# Designing a minibinder against an anti-sigma factor antagonist

The target is an anti-sigma factor antagonist from Umezawaea sp. Da 62-37, or possibly one domain of it. Its binding site is mostly helical, with a leucine-rich surface beside an acidic patch.

Target sequence: MSGDRSSALASTQVDLVQGVPVLRVIGEIDMTTSEMIRGTLLTCLDTAASTLVLDLNEVTFLASSGLALISEALGYADQRDIAFVVVAGDRSFLRLLQTTSLDELLTIYSGLDPAIAALHDMVATTSPLATGVPRTVE

Starting binder, 85 residues: QLELIRRIFEAVMELLEQAAQSKSPKAQRLFRQLRRAYREYWAKLEEQYESGEGPDEDEEEELERLQRKYRRAIRELLRALRRAR

In silico complex, binder last:
């Protein structure tokens, strides 16, 4: 009965797509599923060499706890110099990101294929926050 | 729910503060402008949540104005950080 990769409302899958690790979330992201999804996401970031794609295109519902999760992941990835990319085409999800301006800080694609292509073009990826100045170490 | 939204705002603000501190005095000044805009916007959001009622037309227009000011401040700061395009 552990909080593993599945619950009644959500599941996660981790795949390598053309060498890029992709975490796909399926179902609902809310307060009842967010801790399980967070665990998998942070584990992916801990093991990633340089890139991670978070694919949300099979997410059917996204609550504010999901936005909190995404913002945490962005900070975590930035500290580790990981190119963190979000795949999300749902307009209601994109509008929700805009409320807090998280969309201005994220790299977002509407589909997985263009995200993968972009990451192959950016072998040494810089985050939207990077300016060529050394990063602040925690 | 309101607490979760506040934590998202604070995470965004923390990320931008750290980037500004490592960049330049200009970026630091722009971050302080952003923080003021954020505080005004958040205060209005919190007020409307505490009322328990949805916003009327005047309140909705004011929220949109504060959101635009907040988003503009973010964009100005990001430009000073010379985010890659």
């Amino acid at each position: 009965m552990s909080g593993d990769r599945s619950s009644a409302l959500a599941s996660t899958q981790v795949d390598l797509v053309q060498g890029v690790p992709v975490l796909r979330v399926i179902g609902e992201i809310d307060m009842t599923t967010s801790e399980m999804i967070r665990g998998t996401l942070l584990t992916c970031l801990d093991t990633a060499a340089s890139t991670l794609v978070l694919d949300l295109n099979e997410v059917t519902f996204l609550a504010s706890s999901g936005l909190a999760l995404i913002s945490e992941a962005l900070g975590y990835a930035d500290q580790r110099d990981i190119a963190f990319v979000v795949v999300a085409g749902d307009r209601s999800f994109l509008r929700l990101l805009q409320t807090t301006s998280l969309d201005e800080l994220l790299t977002i694609y509407s589909g997985l294929d263009p995200a993968i292509a972009a990451l192959h073009d950016m072998v040494a990826t810089t985050s939207p926050l990077a300016t060529g100045v050394p990063r602040t170490v925690e | 729910q309101l607490e979760l939204i506040r934590r998202i705002f604070e995470a965004v603000m923390e990320l931008l503060e750290q980037a500004a501190q490592s960049k330049s005095p200009k970026a630091q000044r722009l971050f302080r402008q952003l923080r003021r805009a954020y505080r005004e916007y958040w205060a209005k959001l919190e007020e409307q949540y505490e009322s328990g009622e949805g916003p009327d037309e005047d309140e909705e227009e004011e929220l949109e104005r504060l959101q635009r000011k907040y988003r503009r401040a973010i964009r100005e700061l990001l430009r000073a950080l010379r985010r890659a395009r």

The binder's first helix lies against target L67, A68, L74, T100, L102 and L105, while its third helix meets the target stretch from Q98 to E104. All structures and binding effects here are computed, not measured. Each step makes substitutions in the running best, initially the starting binder.

## Step 1

What do L4Q, F9W and L15F do to the first helix?

Prediction: Predicted affinity falls sharply, and the starting design stays. Binder L4 touched target M31 and S65, F9 touched T100, and L15 touched L74, G75 and L129. The variant cannot be placed reliably. Added polarity or bulk may spoil the fit, but no single substitution can be blamed.

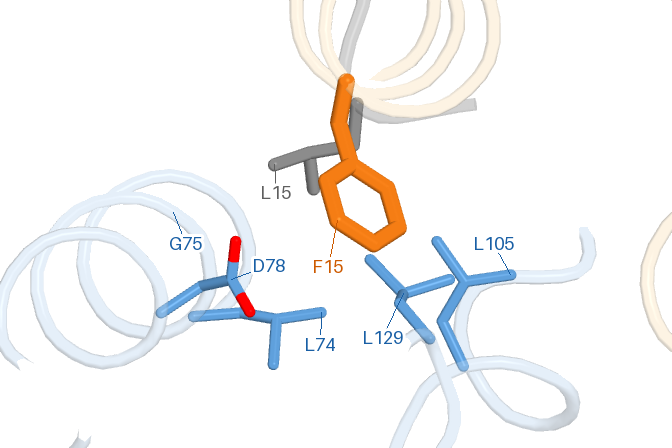
L15F overlaid on the earlier pose near target L74, G75 and L129, with the old side chain gray, the new orange and target residues blue. These views use one predicted model apiece and draw its polar contacts as dashes; a bond that most other predictions lack is treated as absent in the text.

## Step 2

How does L81F, in the third helix, fare?

Prediction: Predicted affinity holds level, so L81 stays. The leucine had no steady partner, whereas phenylalanine reaches target L129. An extra contact need not bring a gain.

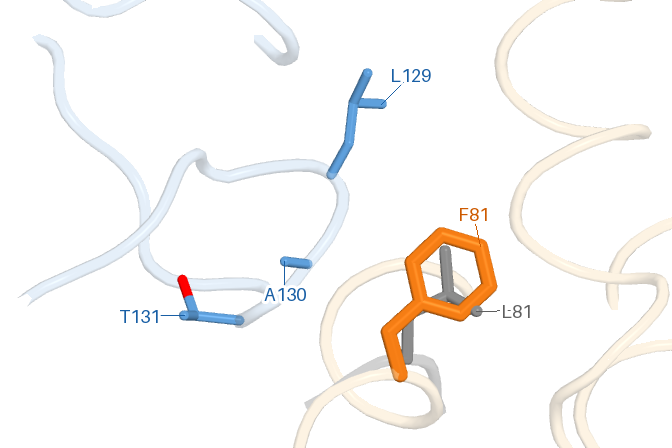
L81F beside target L129, A130 and T131.

## Step 3

What if A11L enlarges a first-helix side chain?

Prediction: Predicted affinity rises, giving a new running best. Alanine only grazed target S71, while leucine rests against L67, A68 and S71, probably filling spare space with nonpolar surface. The binder also shifts, bringing its L4 and I8 onto target L96, so the benefit may extend beyond position 11.

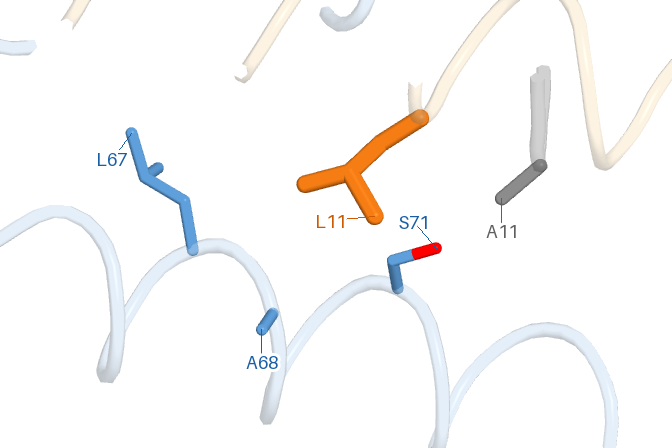
A11L beside target L67, A68 and S71.

## Step 4

What follows from Y70M, R71I and L78K in the third helix?

Prediction: The set is dropped after a steep fall in predicted affinity. Binder Y70 hydrogen-bonded to the backbone of target T100, and binder L78 leaned on E104. Binder R71 bonded to S101 and the Q98 backbone, with salt bridges to D103 and E104. Methionine and isoleucine cannot reproduce those polar links, which may be why no dependable pose emerges.

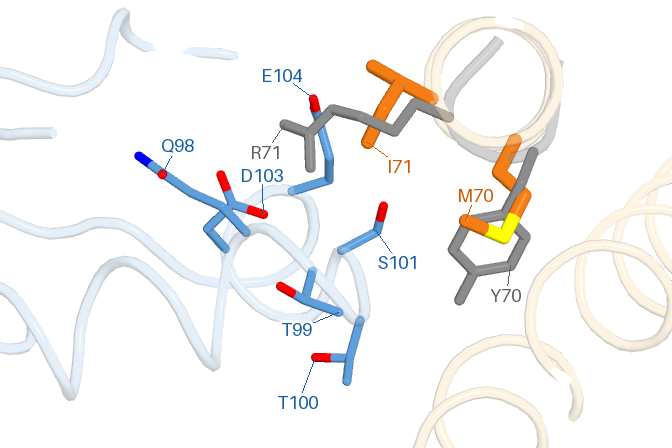
R71I and Y70M overlaid on the earlier pose near target Q98, T100, D103 and E104.

## Step 5

Where do V12I and Q18R in the first helix, with E60H in the third, lead?

Prediction: Predicted affinity rises, and all three carry forward. Binder V12 touched target L102; in a shifted pose, isoleucine reaches T100 and L105 too. Positions 18 and 60 have no steady contact before or after. Fuller hydrophobic packing at 12 is the likeliest cause, though it is not isolated.

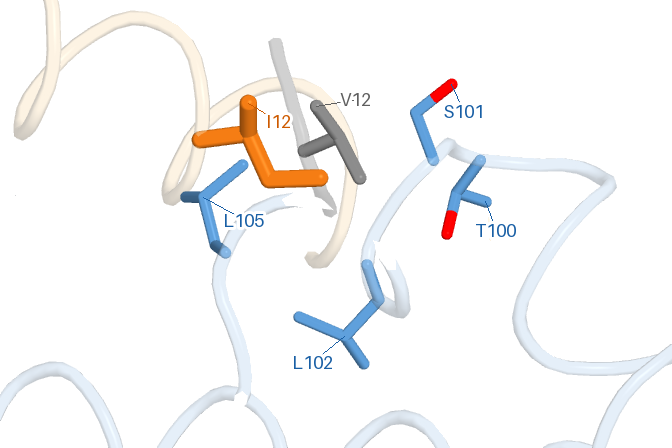
V12I among target T100, L102 and L105.

## Step 6

What happens when I8A shortens a first-helix side chain?

Prediction: With a rise in predicted affinity, this becomes the running best. Isoleucine touched target L67, A68, S71 and T100, and alanine keeps only L67. However, binder L4 gains M31 and S64, and binder L11 gains E72. The smaller residue may let the whole helix settle better.

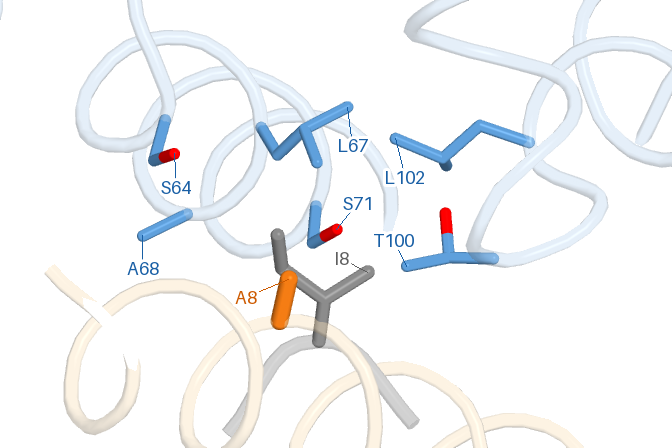
I8A near target L67, A68, S71 and T100.

## Step 7

How do L4A and I5F in the first helix combine with N82R's reverse, R82N, in the third?

Prediction: Predicted affinity rises, and the set is kept. Binder A4 retains target S64 and S65 but loses M31. Position 5 trades S64 for L67, T99 and T100, a plausible bed for an aromatic ring. Position 82, previously unengaged, brushes G132 and V133. Binder R7 also gains a salt bridge to E72, and A8 a backbone hydrogen bond to S71. Credit belongs to the group.

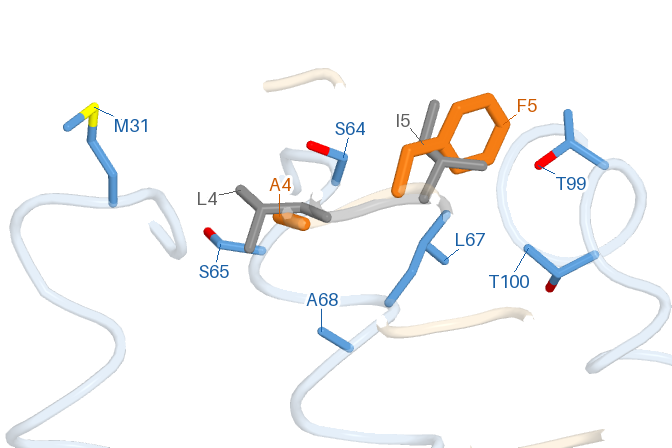
L4A and I5F near target S64, S65, L67, T99 and T100.

## Step 8

What comes of Q1D at the binder's tip, together with L15Y and N82R?

Prediction: Predicted affinity hardly moves, and none is kept. Position 1 retains its hydrogen bond to target S64, consistent with a bond made through the backbone. Binder Y15 keeps L74 and D78 but loses G75, while R82 grazes E104 instead of G132 and V133.

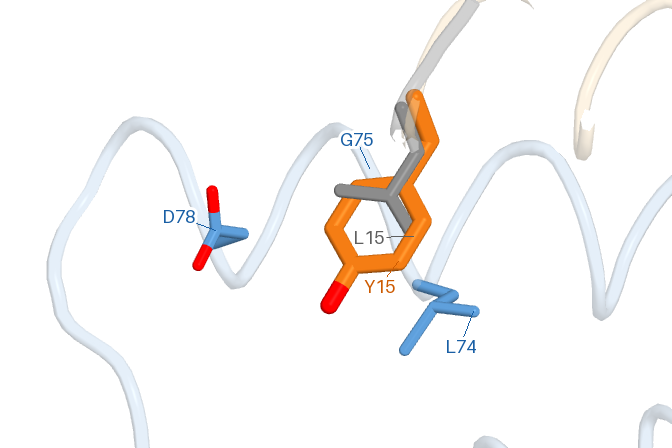
L15Y beside target L74, G75 and D78.

## Step 9

What about R7T and L11I in the first helix, plus I74Y in the third?

Prediction: Predicted affinity falls far, leaving the running best unchanged. Binder R7 paired with target E72, L11 touched S71 and E72, and I74 touched S101. The variant has no trustworthy pose. The lost charge, altered branching or larger ring could each contribute.

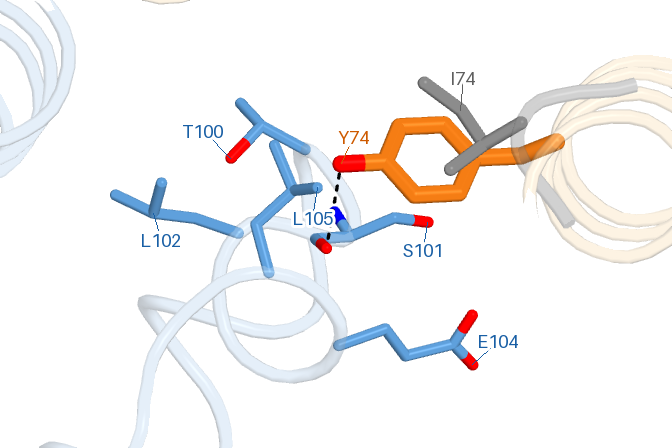
I74Y near target S101, L102 and E104.

## Step 10

How does the binder respond to A8V, F9W and the terminal substitution R85N?

Prediction: A large fall in predicted affinity rules the set out. Binder A8 sat against target L67, A68 and S71, F9 touched T100, and R85 had no steady partner. The new pose is uncertain, but crowding at 8 or 9 is plausible. F9W also appears in step 1, making it a suspect without proving it responsible.

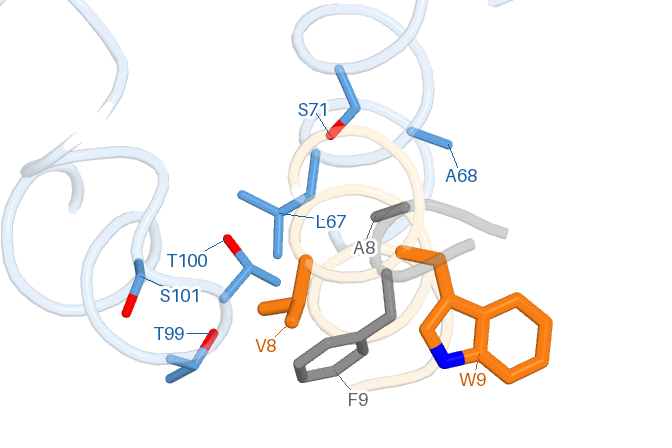
A8V and F9W overlaid on the earlier pose near target L67, A68, S71 and T100.

## Step 11

What does L15Y do alone?

Prediction: Predicted affinity stays about the same, and leucine remains. Both side chains touch target L74, G75 and D78, suggesting room for a ring here. Binder R7 loses its salt bridge to E72 but also leaves the like-charged target R38, effects that may offset each other.

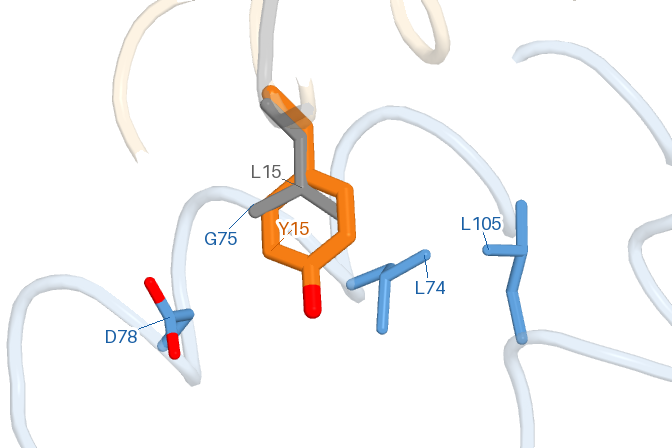
L15Y near target L74, G75, D78 and L105.

## Step 12

What if A19K adds a charge to the first helix?

Prediction: There is little change in predicted affinity, so A19 stays. Alanine had no steady contact, while lysine forms a salt bridge with target D78, as binder R18 now does too. Competition from water may leave these pairs with little net value.

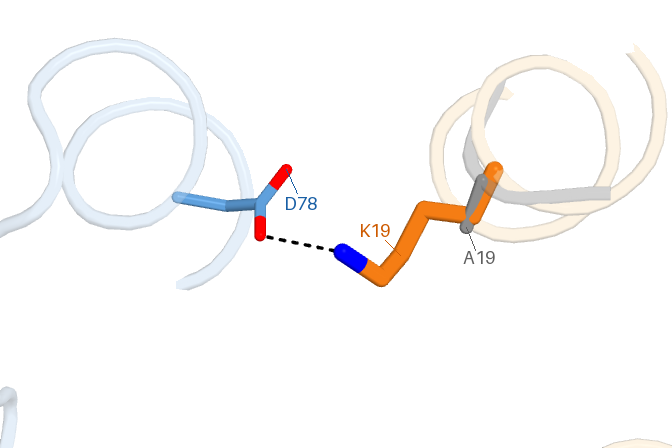
A19K beside target D78.

## Step 13

Does I74V matter in the third helix?

Prediction: Predicted affinity is essentially unchanged, and isoleucine is retained. Both residues rest on target S101, so the extra carbon seems dispensable. Binder R7 again parts from target E72 and R38.

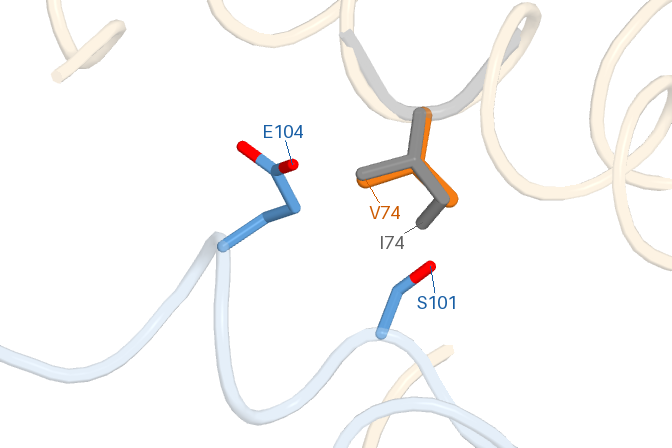
I74V beside target S101 and E104.

## Step 14

What results from F5Y and L16R in the first helix, with N82L in the third?

Prediction: Predicted affinity falls steeply, and the set is discarded. Binder F5 lay on target L67, T99 and T100, L16 touched L105, and N82 made only glancing contacts. No reliable pose is found. Burying a hydroxyl or a charge against target leucines may be costly.

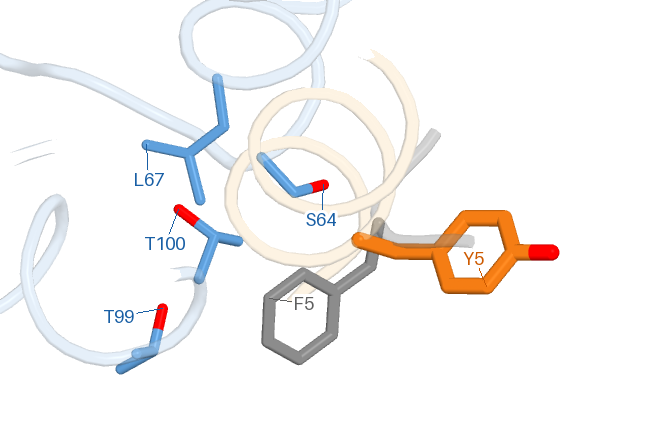
F5Y overlaid on the earlier pose near target L67, T99 and T100.

## Step 15

What does R85N do by itself?

Prediction: Predicted affinity holds steady, and R85 stays. Neither residue engages the target consistently. This points to A8V, F9W or both as the cause in step 10.

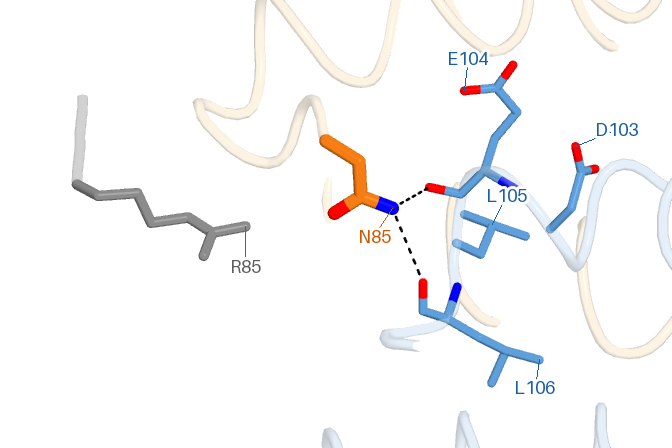
R85N, with the old binder overlaid on the new pose, and target D103 through L106.

## Step 16

How do L16M, L78R and R85K fare together?

Prediction: The running best stands, because predicted affinity falls heavily. Binder M16 still touches target L105, and position 85 remains unengaged. Binder R78 exchanges leucine's packing against E104 and L105 for a hydrogen bond to the E104 backbone. That lost packing is a plausible cause, though binder Q1 and A4 also lose contacts with S64 and S65, respectively.

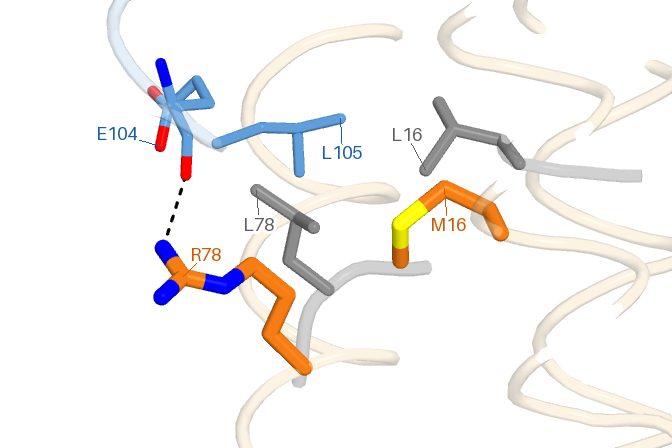
L78R and L16M beside target E104 and L105.

## What this target wants

The overall best comes from step 7, with predicted affinity far above the start and a confidently modelled interface. It carries L4A, I5F, I8A, A11L, V12I, Q18R, E60H and R82N.

Final binder: QLEAFRRAFELIMELLERAAQSKSPKAQRLFRQLRRAYREYWAKLEEQYESGEGPDEDEHEELERLQRKYRRAIRELLRALNRAR

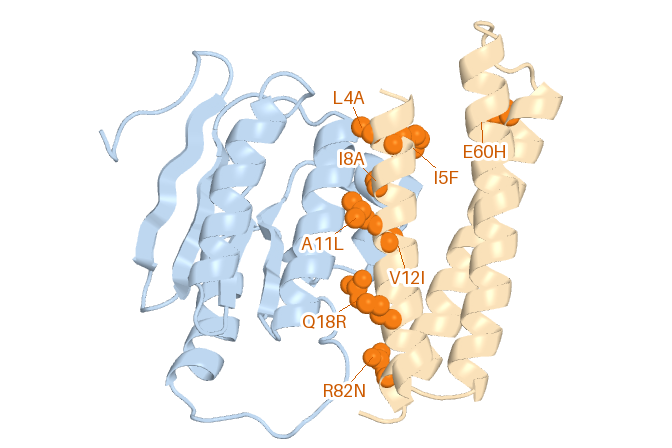
The final complex, with the target pale blue, the binder pale orange and substituted side chains as orange spheres.

The predictions favor a first helix that mixes small and large nonpolar residues. Alanine suits position 8, against target L67 and A68, and leucine suits 11, against S71 and E72. Binder A4, F5 and I12 are supported only within combinations, while F9, L15 and L16 complete the packing. Position 15 also accepts tyrosine.

Elsewhere, the favored design keeps Y41 and Y70 bonded to the target backbone, R71 and R75 paired with the acidic patch, isoleucine or valine at 74, and leucine at 78.

Extra contacts from 19 or 81 offer little predicted benefit. The predictions disfavor combinations that enlarge 8 and 9, put charge at 16 or 78, or strip the polar groups from 70 and 71.